Designing a nanobody against a cell division inhibitor protein

Our target is a cell division inhibitor protein, or possibly one domain of it: MVHQHYGTQTVNRGAVQPGMLVKHNNSTWTASANARGRLYLHRGIERTYTKDLLVEVYLNGLGNGLSH

Our starting binder is a nanobody of 119 residues: EVQLLESGGGLVQPGGSLRLSCAASGRISSDAPMAWFRQAPGKERELVSEIIFGSTTFYADSVKGRFTISRDNSKNTLYLQMNSLKPEDTAVYYCNAIEYYGDRGETYWGQGTLVTVSS

Computed backbone of the complex, before any changes:
């Protein structure tokens, strides 16, 4: 659950670190892994991955990726 | 069809250790993510740890440094080594796997194994 964020930014998939919050398919996901061209995401008991070259991440108040 | 069977749960004192095992019957690709989830009384089921490609791991912050996930593909078995157990680790622990077929995934759950950490 994202309690507070300062907007989103589109970044290359390769820049996403585990723990970062990602907006994907109009939902908020937590990155669990980024390996072999796939960014693995989880939300509660749901899991998925994306191969999109560009992904949207939530930002904290310093303009950096918001982590959970 | 894939069936997952957990074992290794039990009662342990704070500071103790347990090793959970999850035997998979049927075929799960070595690339399929496998994971441990847990559900404490009155709480939602939460991801504890995940292993992808047999080697890339994720841990919830609450268990980092204390729990270790591993997978033995030759035995078709997933493990969770739980050290320095705390009362807040008390939960039913579930083994999970997801097989992806393109952009769709088929999810398999075990029945769960109870871990109780109490004095």
């Amino acid at each position: 659950m994202v309690h507070q964020h300062y907007g989103t930014q589109t970044v290359n998939r390769g820049a996403v670190q585990p723990g970062m919050l990602v907006k994907h398919n109009n939902s908020t996901w937590t990155a669990s892994a980024n390996a072999r061209g796939r960014l693995y995401l989880h939300r509660g008991i749901e899991r998925t991955y994306t191969k999109d070259l560009l992904v949207e991440v939530y930002l904290n108040g310093l303009g950096n990726g918001l982590s959970h | 069809e894939v069936q997952l069977l957990e074992s290794g749960g039990g009662l342990v004192q704070p500071g103790g250790s347990l090793r959970l095992s999850c035997a998979a019957s049927g075929r799960i690709s070595s690339d399929a993510p496998m994971a441990w989830f847990r559900q404490a009384p009155g709480k939602e089921r939460e991801l504890v740890s995940e292993i992808i490609f047999g080697s890339t791991t994720f841990y919830a912050d609450s268990v980092k440094g204390r729990f270790t996930i591993s997978r033995d593909n030759s035995k078709n078995t997933l493990y969770l080594q739980m050290n320095s157990l705390k009362p807040e680790d008390t939960a039913v622990y579930y083994c999970n796997a997801i097989e992806y077929y393109g952009d769709r995934g088929e999810t398999y759950w075990g029945q769960g194994t109870l871990v109780t950490v109490s004095s």

Residues are numbered sequentially along each chain, not by an antibody scheme. Every structure and outcome here comes from computation rather than measurement.

The site is a patch of target strands and their neighbouring loops. The target's Arg47 forms a salt bridge with binder Glu50 and a hydrogen bond with binder Asn96. The target's Tyr40 lies against the binder's CDR1 and CDR2 loops, its Thr48 and Tyr49 meet CDR3, and its Ile45 nestles among binder framework residues Phe37, Arg45 and Trp109. Each step edits the best binder so far, which we call the current lead.

We begin with Pro33Phe + Phe58Leu, a variant that should bind far less tightly than the starting design. Pro33, in CDR1, rests on the target's Tyr40, and Phe58, in CDR2, covers its Ser32 and His42. After the edits, the binder cannot be placed reliably. Crowding at 33 or loss of the flat ring at 58 could be responsible. We keep the starting design.

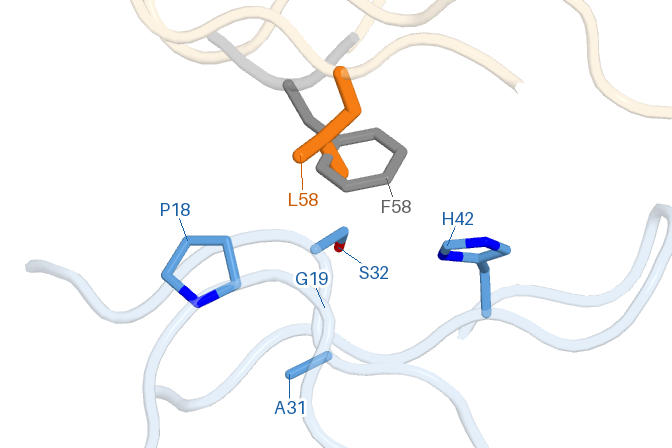
Phe58Leu near target Ser32 and His42, with the old side chain gray, the new one orange and target residues blue. Here and below, any dashes link polar atoms that lie close in one sampled model; the text follows the consensus of the predictions, so the two can differ.

Next, Tyr100Phe + Arg104Gly: probably a wash for binding. Tyr100, in CDR3, lies against the target's Thr48 and Tyr49 and hydrogen-bonds to the Thr48 backbone. Phenylalanine gives up that bond but extends its packing to target Tyr40 and Arg47, perhaps an even trade. Binder position 104 makes no lasting contact either way. Neither edit is kept.

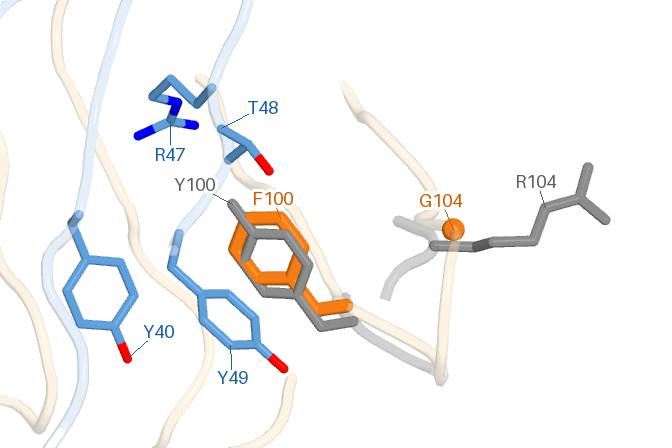
Tyr100Phe + Arg104Gly, with target Tyr40, Arg47, Thr48 and Tyr49.

The Phe58Asp + Tyr100Arg substitutions are predicted to reduce affinity sharply. Aromatic rings that sat on the target's Ser32 and His42, and on its Thr48 and Tyr49, give way to charged groups, and no convincing complex emerges. Burying a charge is costly, and an arginine near target Arg47 may also be repelled. The current lead stands.

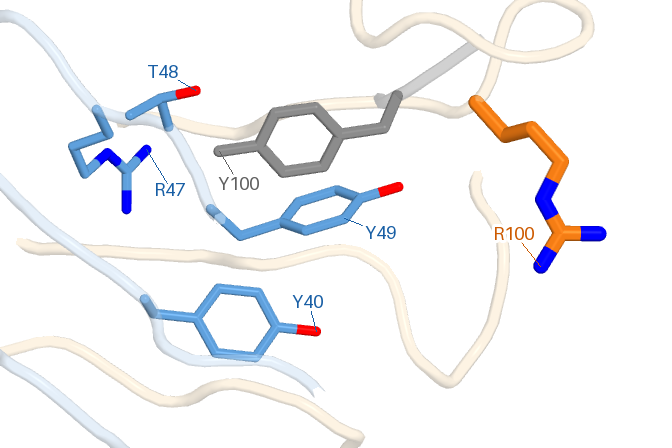
Tyr100Arg laid onto the earlier design's pose, beside target Tyr40, Arg47, Thr48 and Tyr49.

Think of Ile98Leu + Tyr100Phe as a predicted downgrade to binding. In the current lead, Ile98 in CDR3 only grazes the target's Arg47, while Tyr100 engages its Thr48 and Tyr49. The variant's position on the target is uncertain. Since Tyr100Phe was tolerated earlier, suspicion falls on leucine, whose different branching might reshape the loop. We drop the pair.

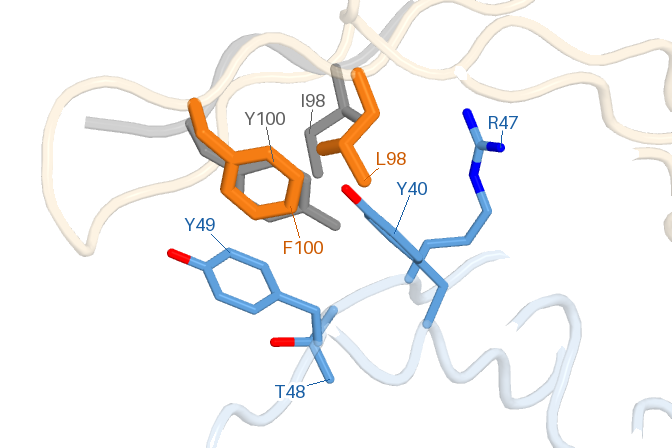
Ile98Leu + Tyr100Phe, with target Tyr40, Arg47, Thr48 and Tyr49.

The Thr56Phe + Phe58Tyr variant should bind more tightly than the current lead. Both edits sit in CDR2. Thr56 merely brushes the target's Ala33 and Ala35, whereas phenylalanine settles against Ala35. Tyr58 keeps the ring on target Ser32 and His42 and also reaches Thr30. Covering alanine's methyl group with a hydrophobic ring makes chemical sense, though either edit could supply the gain. This becomes the current lead.

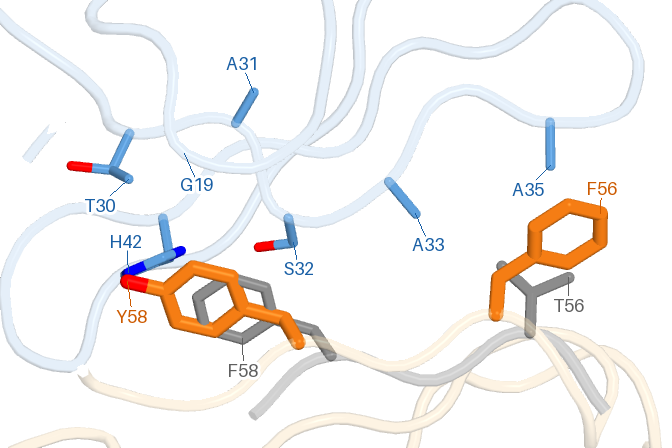
Thr56Phe + Phe58Tyr, with target Thr30, Ser32, Ala33, Ala35 and His42.

Now Glu50Ala + Asn96Gly: a probable impairment, and a large one. Glu50, in CDR2, hydrogen-bonds to the target's Ser32 and pairs with its Arg47, which Asn96 also holds from CDR3. Neither replacement has a side chain capable of those bonds, and the binder finds no dependable placement. Plausibly the arginine needs polar partners when the binder covers it. We discard both edits.

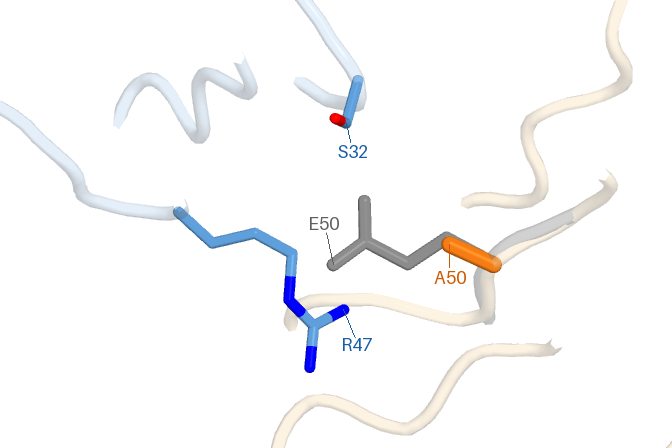
Glu50Ala laid onto the earlier design's pose, beside target Ser32 and Arg47.

The Ile52Leu + Ala97Val substitutions are expected to reduce affinity greatly. Leucine at 52, in CDR2, touches the target's Ala33 and Tyr40 just as isoleucine does, and position 97, in CDR3, skims its Arg47 before and after. The contacts do not explain this result, and the current lead stays.

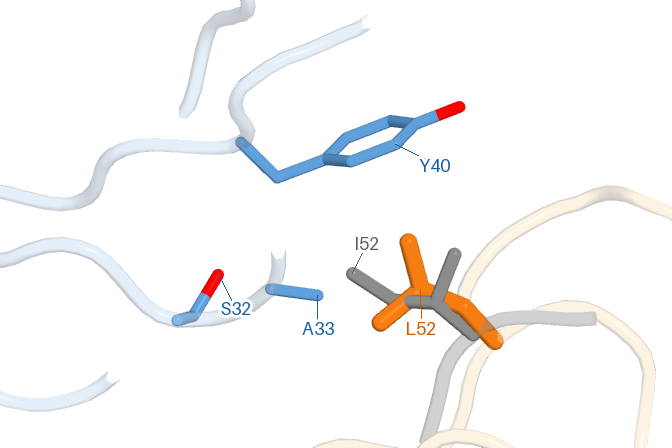
Ile52Leu, with target Ser32, Ala33 and Tyr40.

Think of Glu50Tyr + Ala97Trp as a major downgrade to predicted binding. Tyrosine cannot reproduce the glutamate's salt bridge to target Arg47, and tryptophan adds great bulk where alanine hardly reached that same arginine. With no trustworthy arrangement to inspect, lost charge and crowding both remain possible causes. Neither edit goes forward.

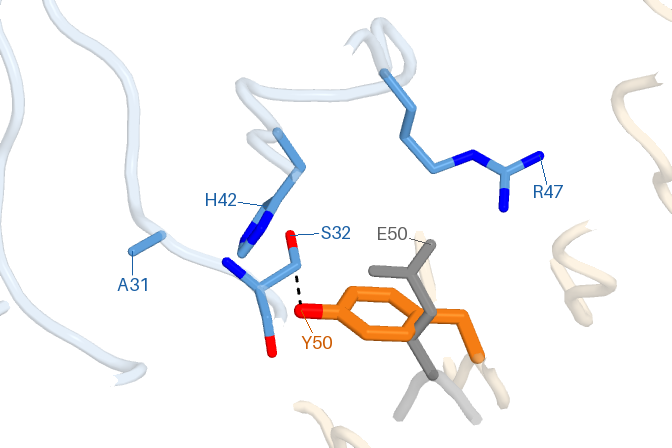
Glu50Tyr, with target Ala31, Ser32, His42 and Arg47.

The Gly54Ser + Tyr100Phe variant should hold the target more tightly than the current lead. Position 54, in CDR2, has no stable target contact as either residue. Phe100 loses the hydrogen bond to the target's Thr48 backbone but stays against Thr48 and Tyr49, so the hydroxyl looks dispensable. These contacts offer no clear reason for a gain. Serine might steady its loop, but neither edit is tested alone. Both join the current lead.

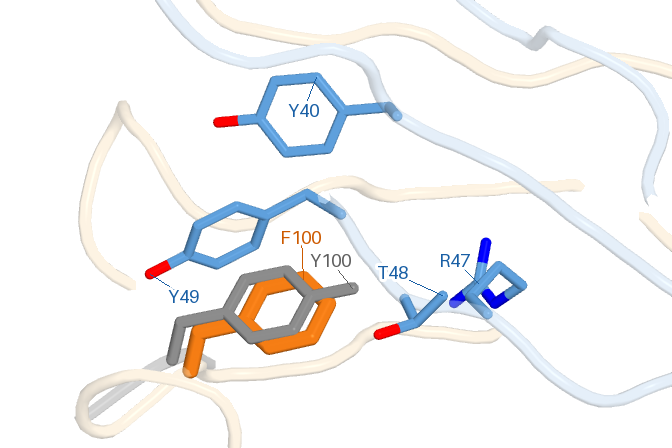
Tyr100Phe, with target Tyr40, Arg47, Thr48 and Tyr49.

Then Pro33Val + Tyr58Phe: a probable improvement in binding. Valine takes over proline's place on the target's Tyr40, and the restored Phe58 retains tyrosine's contacts with target Thr30, Ser32 and His42. Binder Glu50 now also packs against that serine. A compact hydrophobic residue without proline's backbone constraint may let the loops seat better, although we cannot divide the credit. We carry both edits forward.

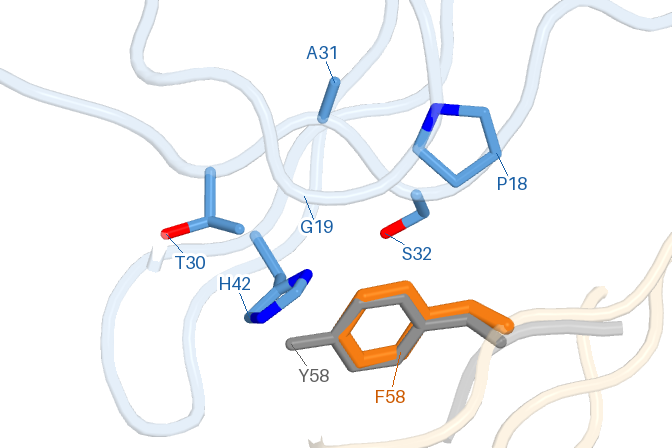
Tyr58Phe, with target Thr30, Ser32 and His42.

The Thr57Leu + Phe58Leu substitutions cut predicted affinity steeply. Thr57, in CDR2, scarcely meets the target's Ser32, but Phe58 spreads across its Thr30, Ser32 and His42. The edited binder has no well-defined seat. Leucine at 58 has now fared badly with two different partners, suggesting that this patch prefers a flat ring to an aliphatic chain. We keep the current lead.

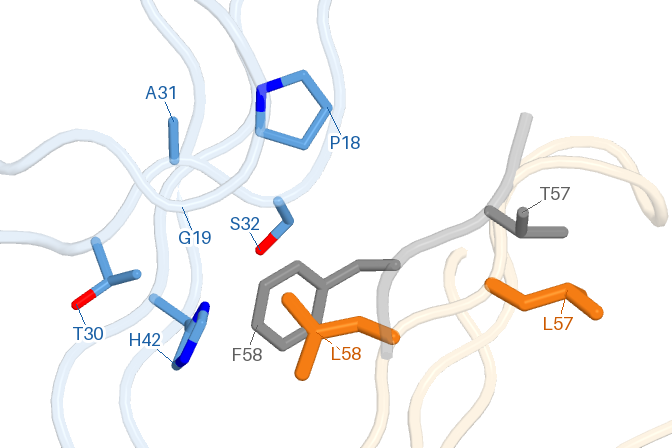
Thr57Leu + Phe58Leu, with target Thr30, Ser32 and His42.

Think of Glu50Arg + Ile98Leu as a severe downgrade to expected binding. In the current lead, Glu50 pairs with the target's Arg47, and Ile98 now rests against it too. Reversing the charge would set arginine against arginine, and the complex can no longer be modelled with confidence. Repulsion is a natural reading, but Ile98Leu is already under suspicion. Both are set aside.

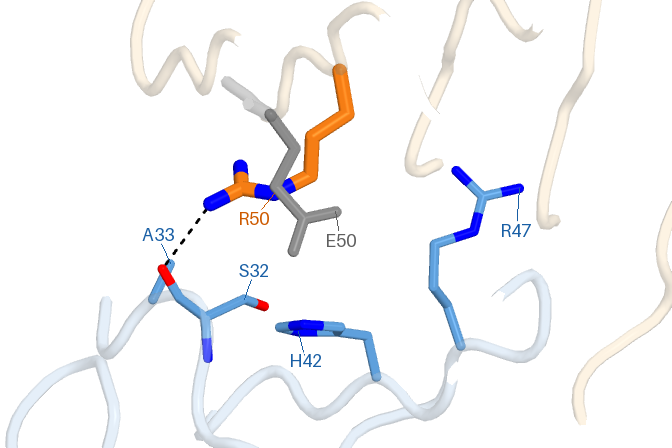
Glu50Arg, with target Ser32, Ala33, His42 and Arg47.

The Glu50Ser + Asp103Leu variant should bind much less tightly than the current lead. Ser50 loses the salt bridge to target Arg47 and the hydrogen bond to target Ser32, which it now only brushes. Leu103, in CDR3, comes lightly against the target's Thr48 and Tyr49, where aspartate had no regular contact. The missing polar bonds seem the likelier cause, as serine is short and uncharged. The current lead is unchanged.

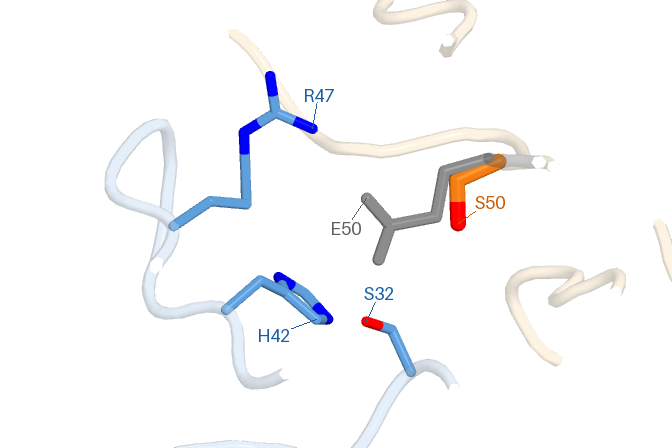
Glu50Ser, with target Ser32, His42 and Arg47.

Consider Phe56Val + Phe100Tyr: probably a heavy impairment. Valine only skims the target's Ala33 and Ala35, losing the ring's packing on Ala35. Phe100 in the current lead meets target Tyr40, Arg47, Thr48 and Tyr49, while tyrosine keeps just Tyr40 and Tyr49 and does not recover its old hydrogen bond. Binder Phe58 also slips off target Thr30. Thinner packing across both loops may explain the result, and we keep neither edit.

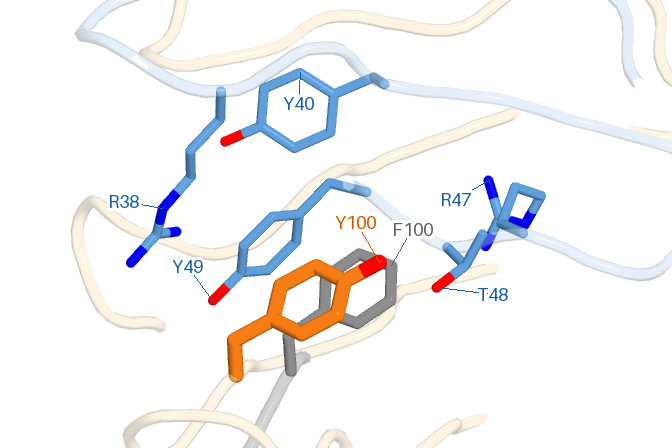
Phe100Tyr, with target Tyr40, Arg47, Thr48 and Tyr49.

The Phe56Ile + Gly102Lys substitutions are predicted to reduce affinity. Isoleucine, like valine, makes only glancing contact with the target's Ala33 and Ala35. In CDR3, Gly102 has a backbone hydrogen bond to target Tyr49, whereas lysine holds on to nothing consistently. Binder Asp103 picks up a hydrogen bond to that tyrosine, apparently too little compensation, as Phe58 also leaves target Thr30 and Phe100 leaves target Arg47. The current lead remains.

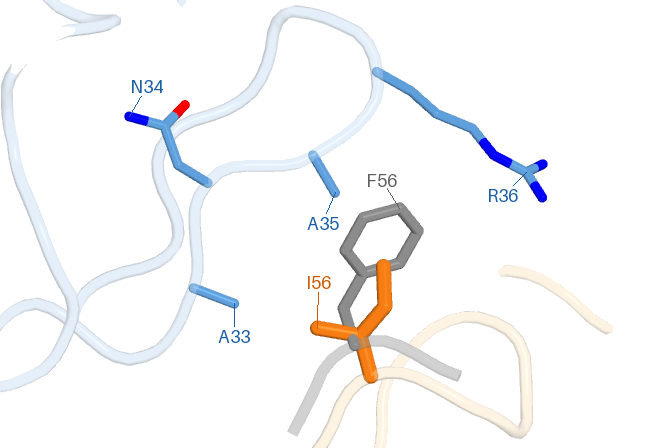
Phe56Ile, with target Ala33, Asn34, Ala35 and Arg36.

Think of Glu50Leu + Phe100Ile as a large downgrade to modelled binding. Leucine offers no polar group to replace the glutamate's bonds with target Ser32 and Arg47, and isoleucine lacks the broad face that Phe100 presents to target Tyr40, Arg47, Thr48 and Tyr49. No clear binding mode survives, and either loss might be enough. We leave both behind.

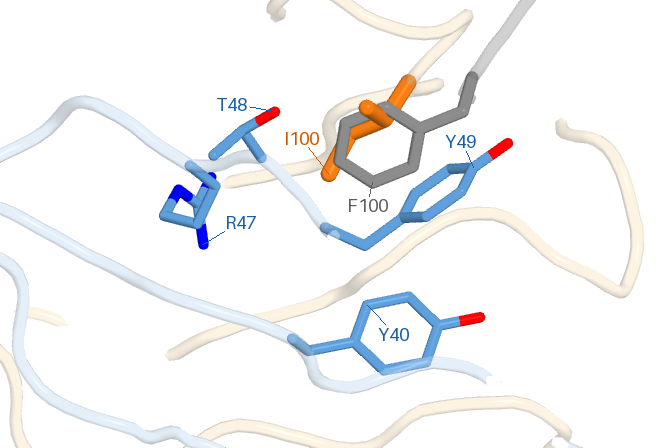
Phe100Ile, with target Tyr40, Arg47, Thr48 and Tyr49.

The Phe58Tyr + Ala97Leu variant should bind about as well as the current lead. Tyr58 stays on the target's Ser32 and His42 but loses Thr30, and Leu97, like alanine, hardly engages target Arg47. Elsewhere, binder Asp31 gains a salt bridge to target Arg38. Either ring seems acceptable at 58, and extra size at 97 is not necessarily harmful. The edits are not adopted.

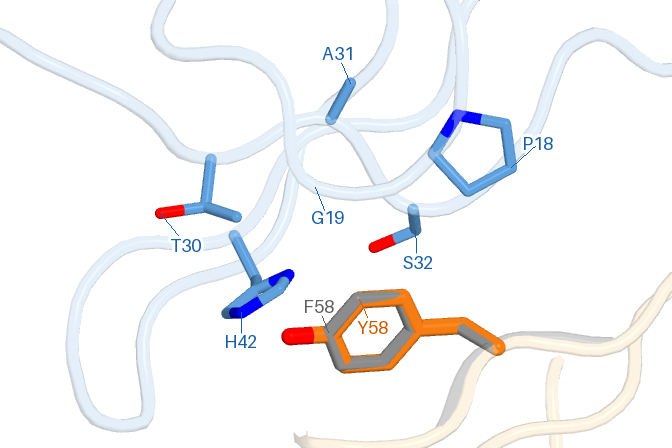
Phe58Tyr, with target Thr30, Ser32 and His42.

Now Asn96Lys + Phe100Tyr: probable impairment, by a wide margin. Asn96 hydrogen-bonds to the target's Arg47, which Phe100 also packs against, and the variant cannot be positioned with any certainty. Lysine would bring a positive charge beside that arginine. Since earlier leads accommodate Tyr100, lysine is the stronger suspect, though tyrosine may contribute. Neither edit is kept.

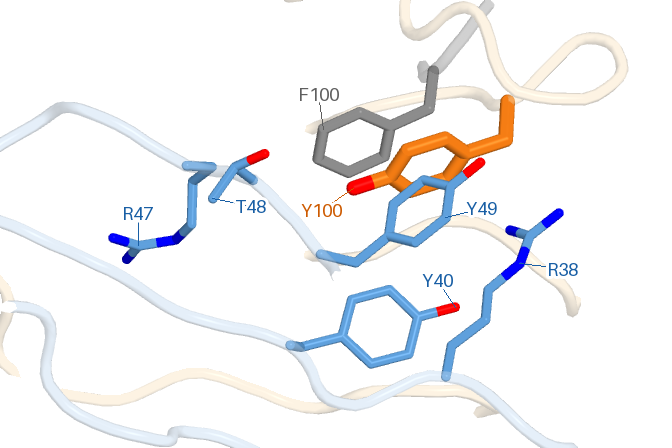
Phe100Tyr, with target Arg38, Tyr40, Arg47, Thr48 and Tyr49.

The best design overall is therefore the current lead, which differs from the start by Pro33Val + Gly54Ser + Thr56Phe + Tyr100Phe. It is predicted to bind far better than the starting nanobody, with moderate confidence in the modelled interface.

Here is its sequence: EVQLLESGGGLVQPGGSLRLSCAASGRISSDAVMAWFRQAPGKERELVSEIIFSSFTFYADSVKGRFTISRDNSKNTLYLQMNSLKPEDTAVYYCNAIEFYGDRGETYWGQGTLVTVSS

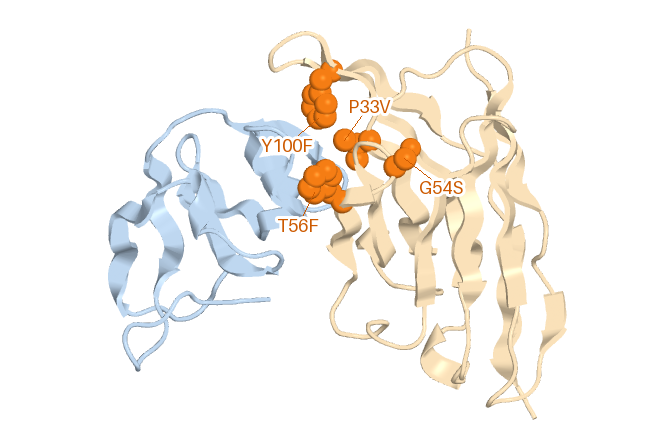
The whole final complex, with the target pale blue, the binder pale orange and the side chains that differ from the start as orange spheres.

So what does this target want? Because the edits come in pairs, lessons about single positions are inferences. The predictions favor a polar centre, with binder Glu50 supplying a negative charge for target Arg47 and a hydrogen bond for target Ser32, and binder Asn96 giving the arginine a neutral partner. Around it they favor aromatic rings: phenylalanine at 56 over target Ala35, phenylalanine or tyrosine at 58 over target Ser32 and His42, and phenylalanine at 100 against target Tyr40, Arg47, Thr48 and Tyr49.

The best design also has a compact valine at 33 on target Tyr40, serine at 54, and glycine at 102, whose backbone bonds to target Tyr49. Its Phe53 on target Ala35 and Arg36, and its framework contacts with target His42 and Ile45, belong to the interface but go untested.

The predictions argue against removing or reversing the charge at 50, putting positive side chains near target Arg47, and trading the rings at 56, 58 or 100 for aliphatic or charged groups. They also suggest caution with a large ring at 33, and favor keeping isoleucine at 52 and 98, where even leucine appears only in variants expected to bind less well.